Mutating a minibinder against a single-stranded DNA-binding protein

The target is the single-stranded DNA-binding protein of Salipaludibacillus agaradhaerens.

Target sequence: MLNQFTLIGRIARQPSLQTTREGISYTRFTLAVRRHFKNQAGQYDTDFVQLISWNKVAERVADFCSKGSLISVNGRIQMRSFKVEKEQRLTVPDVVAENVTFLQMKKMTDDTPSHEKVPIPSPPLPSSEEGSSSN

Starting binder sequence: GLSLSDLSDEQRIFIFNAFFNVVLFEFQRENRGDEAKAERIIDEYEEVFNDPDKFLSFIAKYLGVSRATVFRLMLEFMRSLQ

The predicted pose of the binder on its target:
Amino acid sequence: MLNQFTLIGRIARQPSLQTTREGISYTRFTLAVRRHFKNQAGQYDTDFVQLISWNKVAERVADFCSKGSLISVNGRIQMRSFKVEKEQRLTVPDVVAENVTFLQMKKMTDDTPSHEKVPIPSPPLPSSEEGSSSN
Amino acid sequence: GLSLSDLSDEQRIFIFNAFFNVVLFEFQRENRGDEAKAERIIDEYEEVFNDPDKFLSFIAKYLGVSRATVFRLMLEFMRSLQ
């Protein structure tokens, strides 16, 4: 059984490094993932996913990323379902970021002709040639 | 809530992250393509993240349920973390 996701997108808001009372570093960030094709209005829809990173991964995200940074995130999703008072069920996704790869630094006005696109790899799933990743 | 203060920071951070994803998914279902509104919701989340009472209210607002319901769901989530 395999539980692994890969998301490629841009950081939606400047991340900041935080520390738990026990001294564990973490960084929360929202990833904006653009759909590959236009909707009926001629626009690309964007999916927003909230992620958390821990320890060295968190430090790297905070040090090397800013709003607009293009990154690849690998991790796991665990779905948990709960009954709501209205006899409806709420499914809560636990989205765990296990590894982050920096694909392009945040564009600066002096750095970026907007013609340089990084092609989004066609379906990155399930392309796990490298099983283990450091950090 | 008082029980939320009994959580380790790691548990609280996990729970808050997971429940904000529910808000994001519900928002996107109805407002796909409105990135400016999404950014405002993300900013609102960041303002309340460190205040559990305000965070409960934020989740309750966007899920359309009572604060008490959100609190119960978070306690059930805590138990499911094994």
């Amino acid at each position: 059984m395999l539980n692994q996701f890969t998301l490629i997108g841009r950081i939606a808001r400047q991340p900041s490094l935080q520390t738990t009372r026990e001294g564990i570093s973490y960084t929360r960030f929202t990833l904006a993932v653009r759909r590959h094709f236009k909707n009926q209005a001629g626009q690309y829809d964007t999916d927003f996913v909230q992620l958390i990173s821990w320890n060295k991964v968190a430090e790297r995200v905070a040090d090397f990323c800013s709003k607009g940074s293009l990154i690849s995130v690998n991790g796991r999703i665990q779905m948990r379902s709960f009954k709501v008072e209205k006899e409806q069920r709420l499914t809560v996704p636990d989205v765990v970021a296990e590894n982050v790869t920096f694909l392009q630094m945040k564009k600066m006005t002096d750095d970026t002709p907007s013609h340089e696109k990084v092609p989004i790899p066609s379906p990155p799933l399930p392309s796990s040639e490298e099983g283990s990743s450091s950090n | 809530g008082l029980s939320l203060s009994d959580l380790s920071d790691e548990q609280r951070i996990f729970i808050f992250n997971a429940f904000f994803n529910v808000v994001l998914f519900e928002f996107q279902r109805e407002n796909r393509g409105d990135e400016a509104k999404a950014e405002r919701i993300i900013d609102e989340y960041e303002e309340v993240f460190n205040d559990p009472d305000k965070f409960l209210s934020f989740i309750a607002k966007y899920l359309g349920v009572s604060r008490a319901t959100v609190f119960r769901l978070m306690l059930e989530f805590m138990r499911s973390l094994q």

All structures and changes in binding described here are computed predictions, with nothing measured.

The first variant, R72K, ranks worse than the starting design. Arg72 in binder helix 4 hydrogen-bonds to the backbone of target Lys83, whereas the shorter lysine finds no lasting partner. Binder Phe19 and Val22 also lose their packing on target Val92, and binder Phe77 leaves target Arg80. Arginine's reach and forked tip may help secure this edge of the interface.

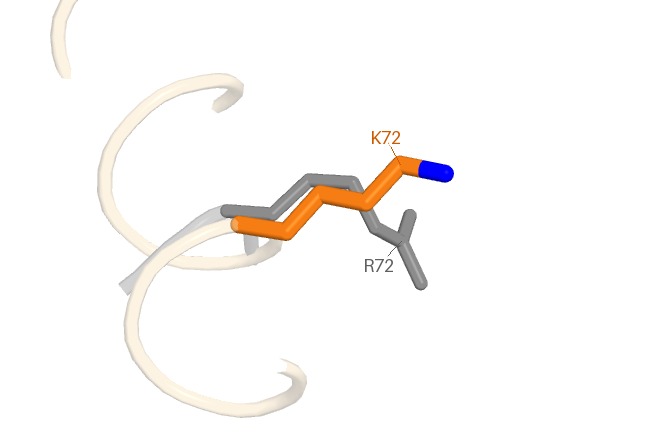
R72K with the old binder laid onto the new pose, the old side chain gray and the new one orange; target residues, blue in the close-ups, are too distant to be drawn here. In every panel, a dashed line is a polar contact in that particular model; the discussion ignores those that don't recur across predictions.

F19W+N50V also ranks worse. In binder helix 1, tryptophan keeps the contact Phe19 makes with target Val92 and extends to target Leu90. The binder's loop residue Asn50 only grazes target Gln18, and valine there makes no steady contact. Meanwhile, helix 4 loses hydrogen bonds to target Lys83 and Arg80, which may outweigh the added packing, though neither mutation can be singled out.

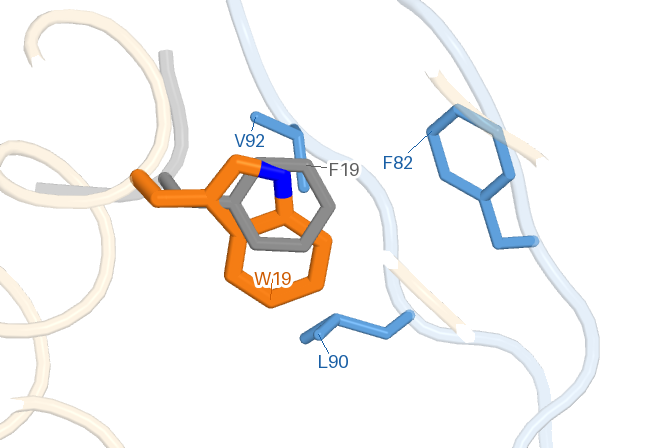
F19W beside target Phe82, Leu90 and Val92.

R32K ranks about the same as the starting design, which remains the current lead. Arg32, in a binder loop, rests against target Asp45 but lies near the like charge of target Arg35. Lysine is clear of that pairing and only brushes Asp45, so a small relief and a small loss may cancel.

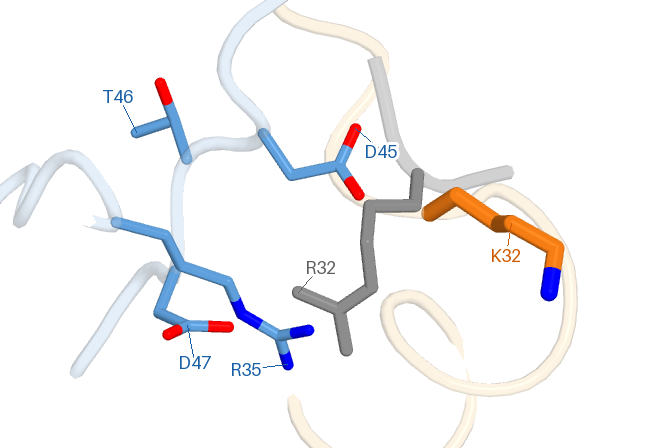
R32K with target Arg35, Asp45, Thr46 and Asp47.

With I13F, the design ranks far worse and has no reliable predicted pose. Ile13 in binder helix 1 fits against target Tyr26, Ile52 and Trp54. Phenylalanine is hydrophobic too, but its broad, rigid ring is probably the wrong shape for that space.

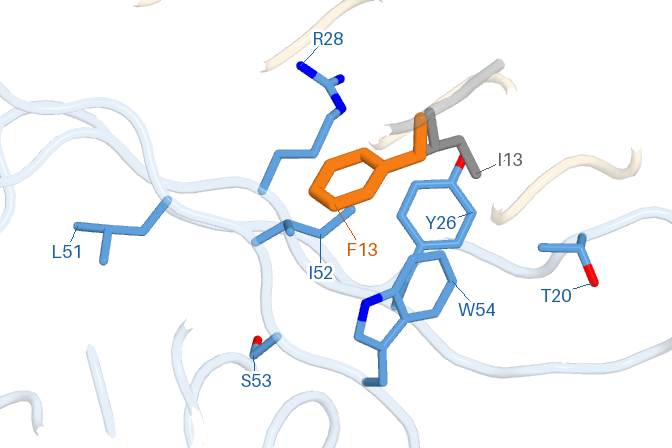
I13F laid onto the earlier design's pose, among target residues including Tyr26, Ile52 and Trp54.

The pair F25S+E39D ranks worse, and its placement on the target is uncertain. Phe25 in binder helix 1 has no steady target contact at this stage, while Glu39 in helix 2 forms a salt bridge with target Lys67. Aspartate may fall short of that lysine, or serine may remove bulk that supports the binder's fold.

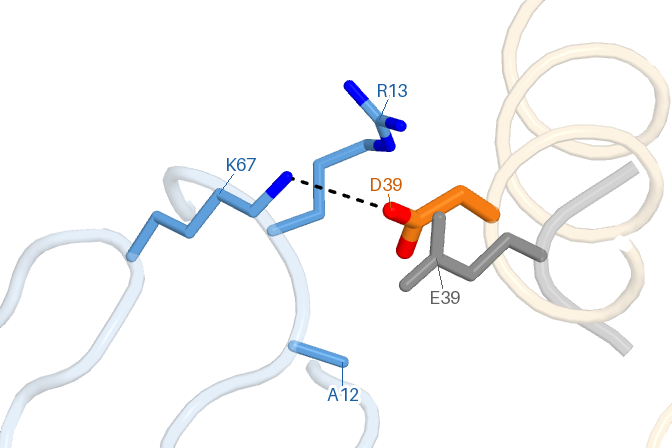
E39D near target Ala12, Arg13 and Lys67.

F25Y+F49L ranks far worse, again without a dependable pose. The first mutation adds a hydroxyl to the binder's ring at position 25. The second removes the ring of Phe49 in helix 2, which lies against target Tyr26 and Arg28. Aromatic faces suit both partners, and leucine may be a poor substitute, but the hydroxyl could also contribute.

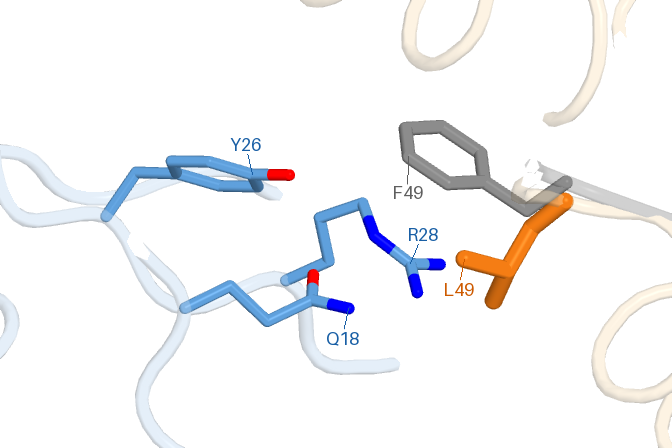
F49L laid onto the earlier design's pose, with target Gln18, Tyr26 and Arg28.

Next, R32D+I42Y ranks far worse and leaves the binding mode unresolved. The charge reversal puts an acid where binder Arg32 touches target Asp45, inviting repulsion. Tyrosine adds considerable bulk where Ile42 of binder helix 2 meets target Arg13 and Thr30. Either could be responsible.

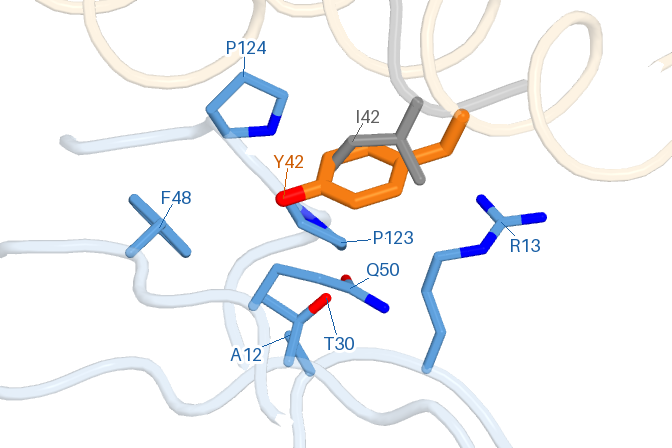
I42Y with target residues including Arg13, Thr30, Phe48 and Gln50.

F20K on its own ranks far worse, with no trustworthy pose. Phe20 in binder helix 1 packs against target Gln50. Lysine gives up that flat surface and brings a positive charge into the neighborhood of target Arg28, both plausible costs.

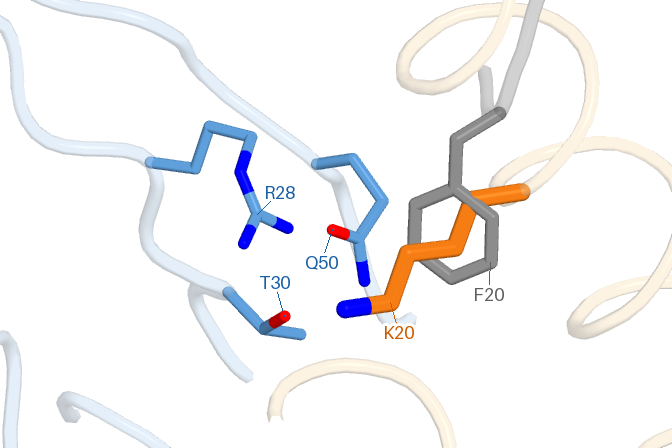
F20K near target Arg28, Thr30 and Gln50.

The variant F14Y+N21S ranks worse and cannot be placed with confidence. In binder helix 1, Phe14 leans on target Asp94, while Asn21 hydrogen-bonds to the backbone of target Gln50 and packs against that residue and target Pro93. Serine may be too short to do the same, although the effect of the tyrosine cannot be separated out.

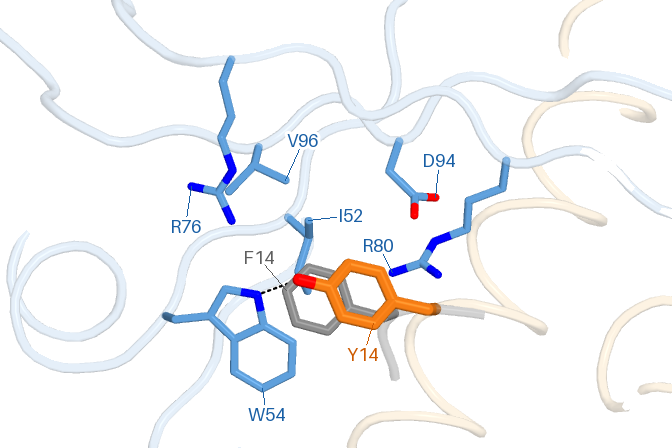
F14Y with target residues including Ile52, Trp54 and Asp94.

D9Q ranks worse, and its pose too is doubtful. Asp9, early in binder helix 1, touches target Thr20 and holds target Arg21 through a salt bridge and a hydrogen bond to its backbone. Glutamine is neutral and longer, so it cannot form the salt bridge and may fit this loop less well.

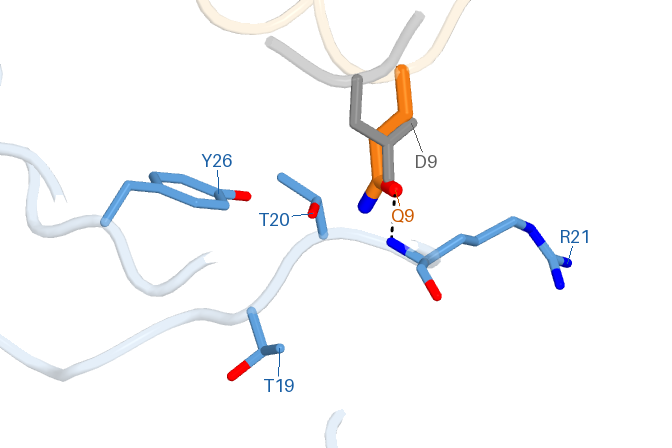
D9Q beside target Thr19, Thr20, Arg21 and Tyr26.

Combining N17L+S80K gives a design that ranks far worse and has no convincing pose. Asn17 in binder helix 1 hydrogen-bonds to the side chain and backbone of target Gln50, and Ser80 in binder helix 4 hydrogen-bonds to target Arg80. Leucine's side chain cannot make such bonds, and lysine would set a positive charge beside the arginine. Both are plausible liabilities.

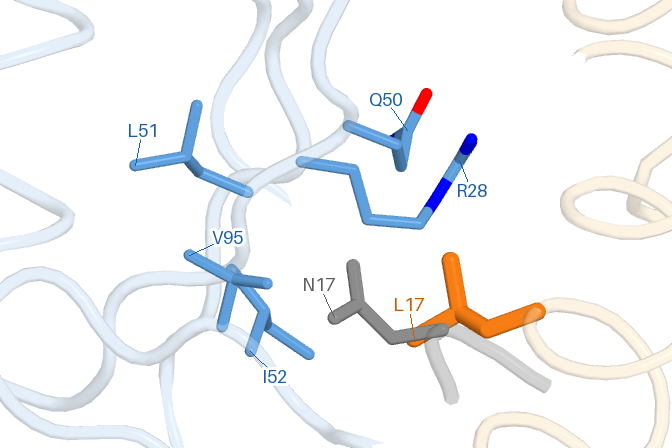
N17L among target Arg28, Gln50, Leu51, Ile52 and Val95.

E10R ranks better and becomes the current lead. Glu10 in binder helix 1 packs on target Ile24 and Trp54, and arginine retains only the Trp54 contact. A positive side chain may suit that aromatic ring and the nearby target Glu22, although no salt bridge appears. Elsewhere, binder Glu39 trades its salt bridge with target Lys67 for a hydrogen bond to target Arg13, binder Arg72 gains a bond to the backbone of target Val84, and binder Asn17 loses one to target Gln50. The benefit may therefore be partly indirect.

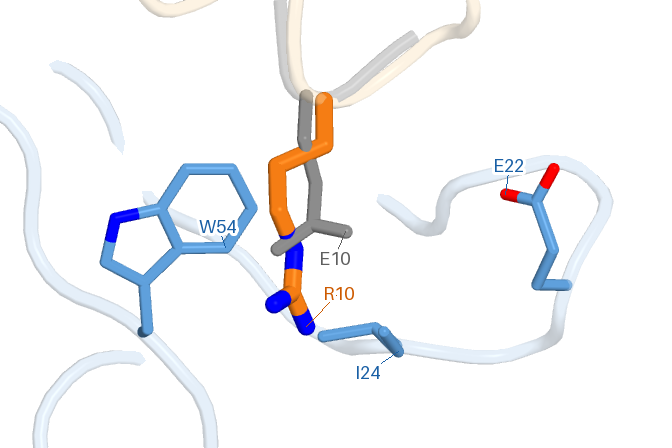
E10R with target Glu22, Ile24 and Trp54.

Added to that lead, E35D+A38V ranks far better, and both mutations are carried forward. They sit in binder helix 2. Aspartate keeps the hydrogen bond that Glu35 makes to target Thr46, while its packing moves from Thr46 to target Phe48. Valine meets Phe48 as Ala38 does, but with more hydrophobic surface. A closer fit around this ring is a reasonable explanation, though the contacts change little for so large a gain and neither mutation is tested alone.

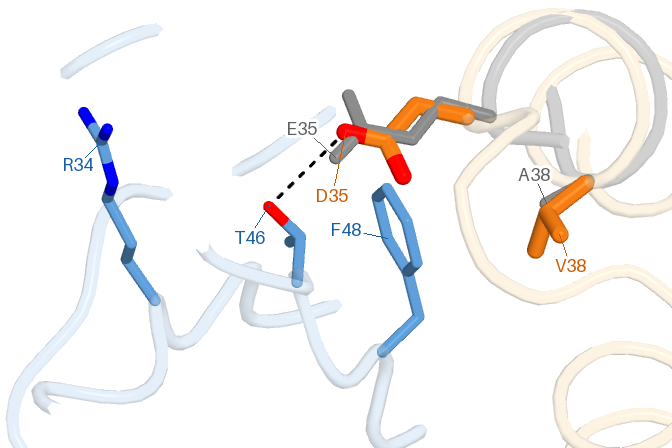
E35D+A38V with target Arg34, Thr46 and Phe48.

D9E+E39R ranks worse than the new lead. Glutamate at binder position 9 keeps the hydrogen bond to the backbone of target Arg21 but loses the salt bridge and packing with that residue. Binder Glu39 by now has a salt bridge with target Arg13. Arginine gives this up and approaches the like charge of target Lys67, though it hydrogen-bonds to the backbone of target Ala12. Poorer charge pairing at either site could explain the result.

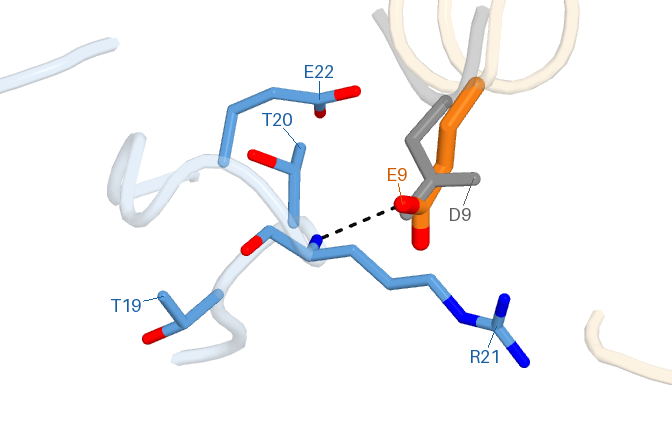
D9E beside target Thr19, Thr20, Arg21 and Glu22.

For E46H+F49L, the design ranks far worse and the predicted pose becomes unreliable. Both positions in binder helix 2 engage target Arg28, Glu46 by a salt bridge and Phe49 by packing, so the pair removes the acid and the phenyl ring together. Both variants containing F49L fare badly, which casts suspicion on it without isolating it.

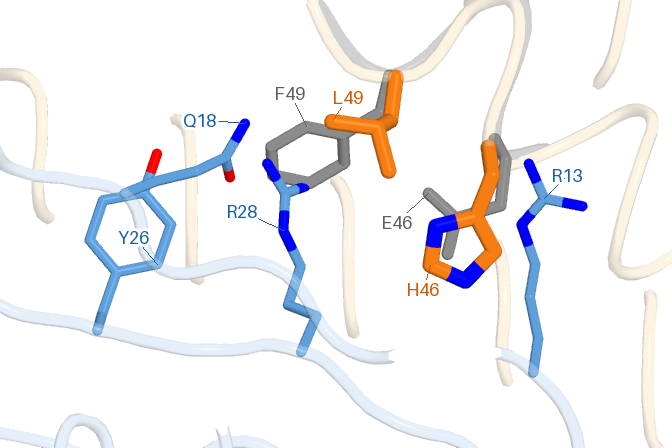
E46H+F49L with target Arg13, Gln18, Tyr26 and Arg28.

F14M+F55M ranks better and takes over as the current lead. Where binder Phe14 packs on target Asp94, methionine only skims Asp94 and Trp54. Position 55, in binder helix 3, has no steady target contact with either side chain. These local contacts do not explain the gain. However, binder Asn17 shifts from target Ile52 to pack on target Arg28 and hydrogen-bond to target Gln50 and the Leu51 backbone, so the flexible methionines may let helix 1 settle differently.

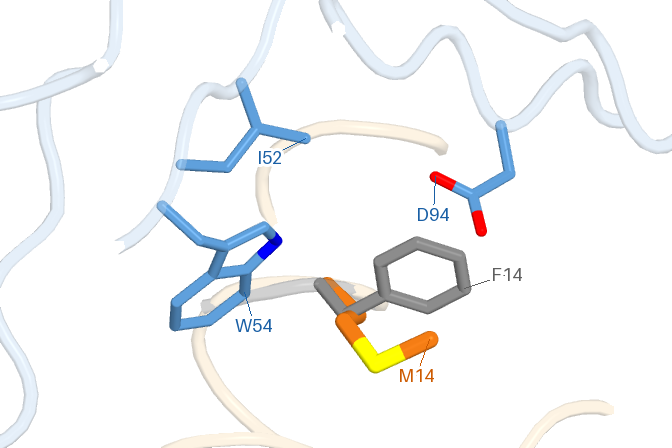
F14M near target Ile52, Trp54 and Asp94.

F25P+Y45W ranks far worse, with no credible pose. In the current lead, binder Phe25 packs on target Val49 and Pro93, and Tyr45 in binder helix 2 hydrogen-bonds to target Arg28. Proline removes the ring and is likely to distort helix 1, while tryptophan is bulkier than tyrosine and lacks its hydroxyl. Their shares in the loss are unknown.

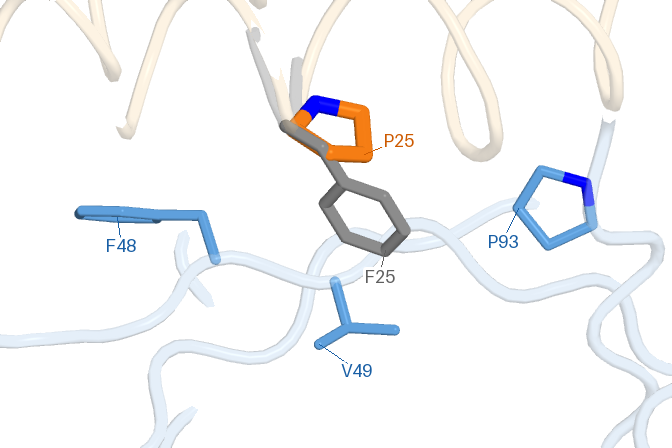
F25P laid onto the earlier design's pose, with target Phe48, Val49 and Pro93.

F20W+N21L ranks far worse. Tryptophan at binder position 20 keeps the packing on target Gln50 and adds a hydrogen bond to it. Leucine at position 21 still touches target Gln50 and Pro93 but loses asparagine's bond to the Gln50 backbone. Binder Asn17 also comes away from target Arg28 and Gln50. The new hydrogen bond does not appear to compensate for this disturbed polar network, whichever mutation drives it.

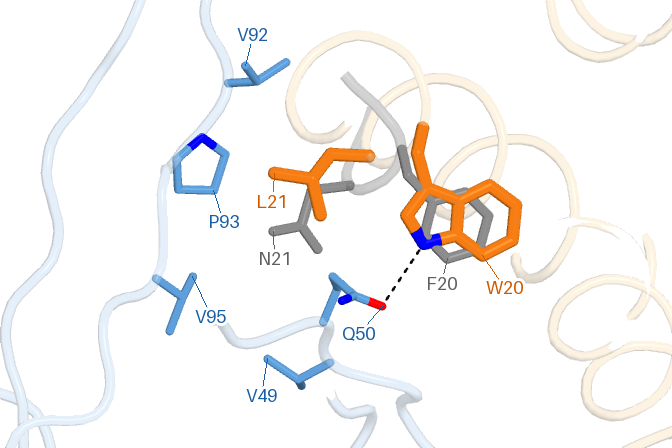
F20W+N21L with target residues including Val49, Gln50 and Pro93.

The best design overall carries E10R+F14M+E35D+A38V+F55M. It ranks far better than the starting design, and its interface is predicted with confidence.

Final binder sequence: GLSLSDLSDRQRIMIFNAFFNVVLFEFQRENRGDDAKVERIIDEYEEVFNDPDKMLSFIAKYLGVSRATVFRLMLEFMRSLQ

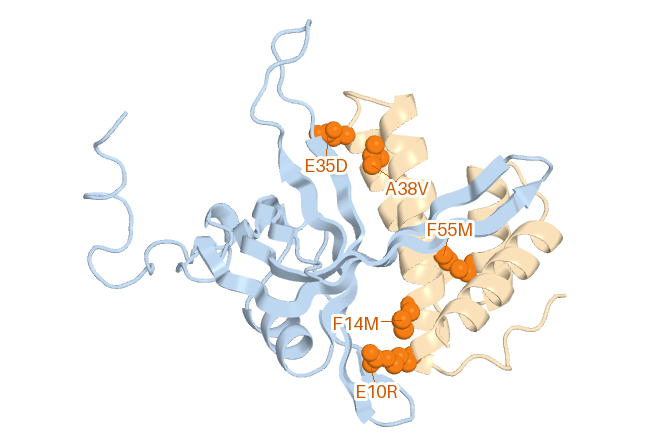
The final complex, with the target pale blue, the binder pale orange and the side chains that differ from the start as orange spheres.

The predictions favor a binder whose helix 1 lies across the target's strands with small amides at positions 17 and 21, hydrogen-bonding to target Gln50 and the adjacent backbone. Around them, they favor isoleucine at binder position 13 against target Tyr26 and Trp54, phenylalanine at 20 against target Gln50, and hydrophobic side chains at 19, 22, 24 and 25 over target Val49, Leu90, Val92 and Pro93. Near the start of the helix, the preferred residues are binder Asp9 for target Arg21 and binder Arg10 for target Trp54.

In helix 2, the favored arrangement surrounds target Phe48 with binder Asp35, Val38, Glu39 and Ile42, offers binder Asp43 to target Arg13, and meets target Arg28 with binder Tyr45, Glu46 and Phe49. In helix 4, binder Arg72 bonds to the backbone of target Lys83 and Val84, binder Leu73 and Phe77 cover target Phe82, and binder Ser80 bonds to target Arg80. Methionines at binder positions 14 and 55 are favored as a pair, and position 32 accepts arginine or lysine.

The clearest things to avoid, by these predictions, are phenylalanine at binder position 13, lysine at 20 or 72, and glutamine at 9. Paired mutations also argue, less directly, against replacing the central asparagines, removing the acids that face target arginines, or changing the rings at binder positions 25 and 49.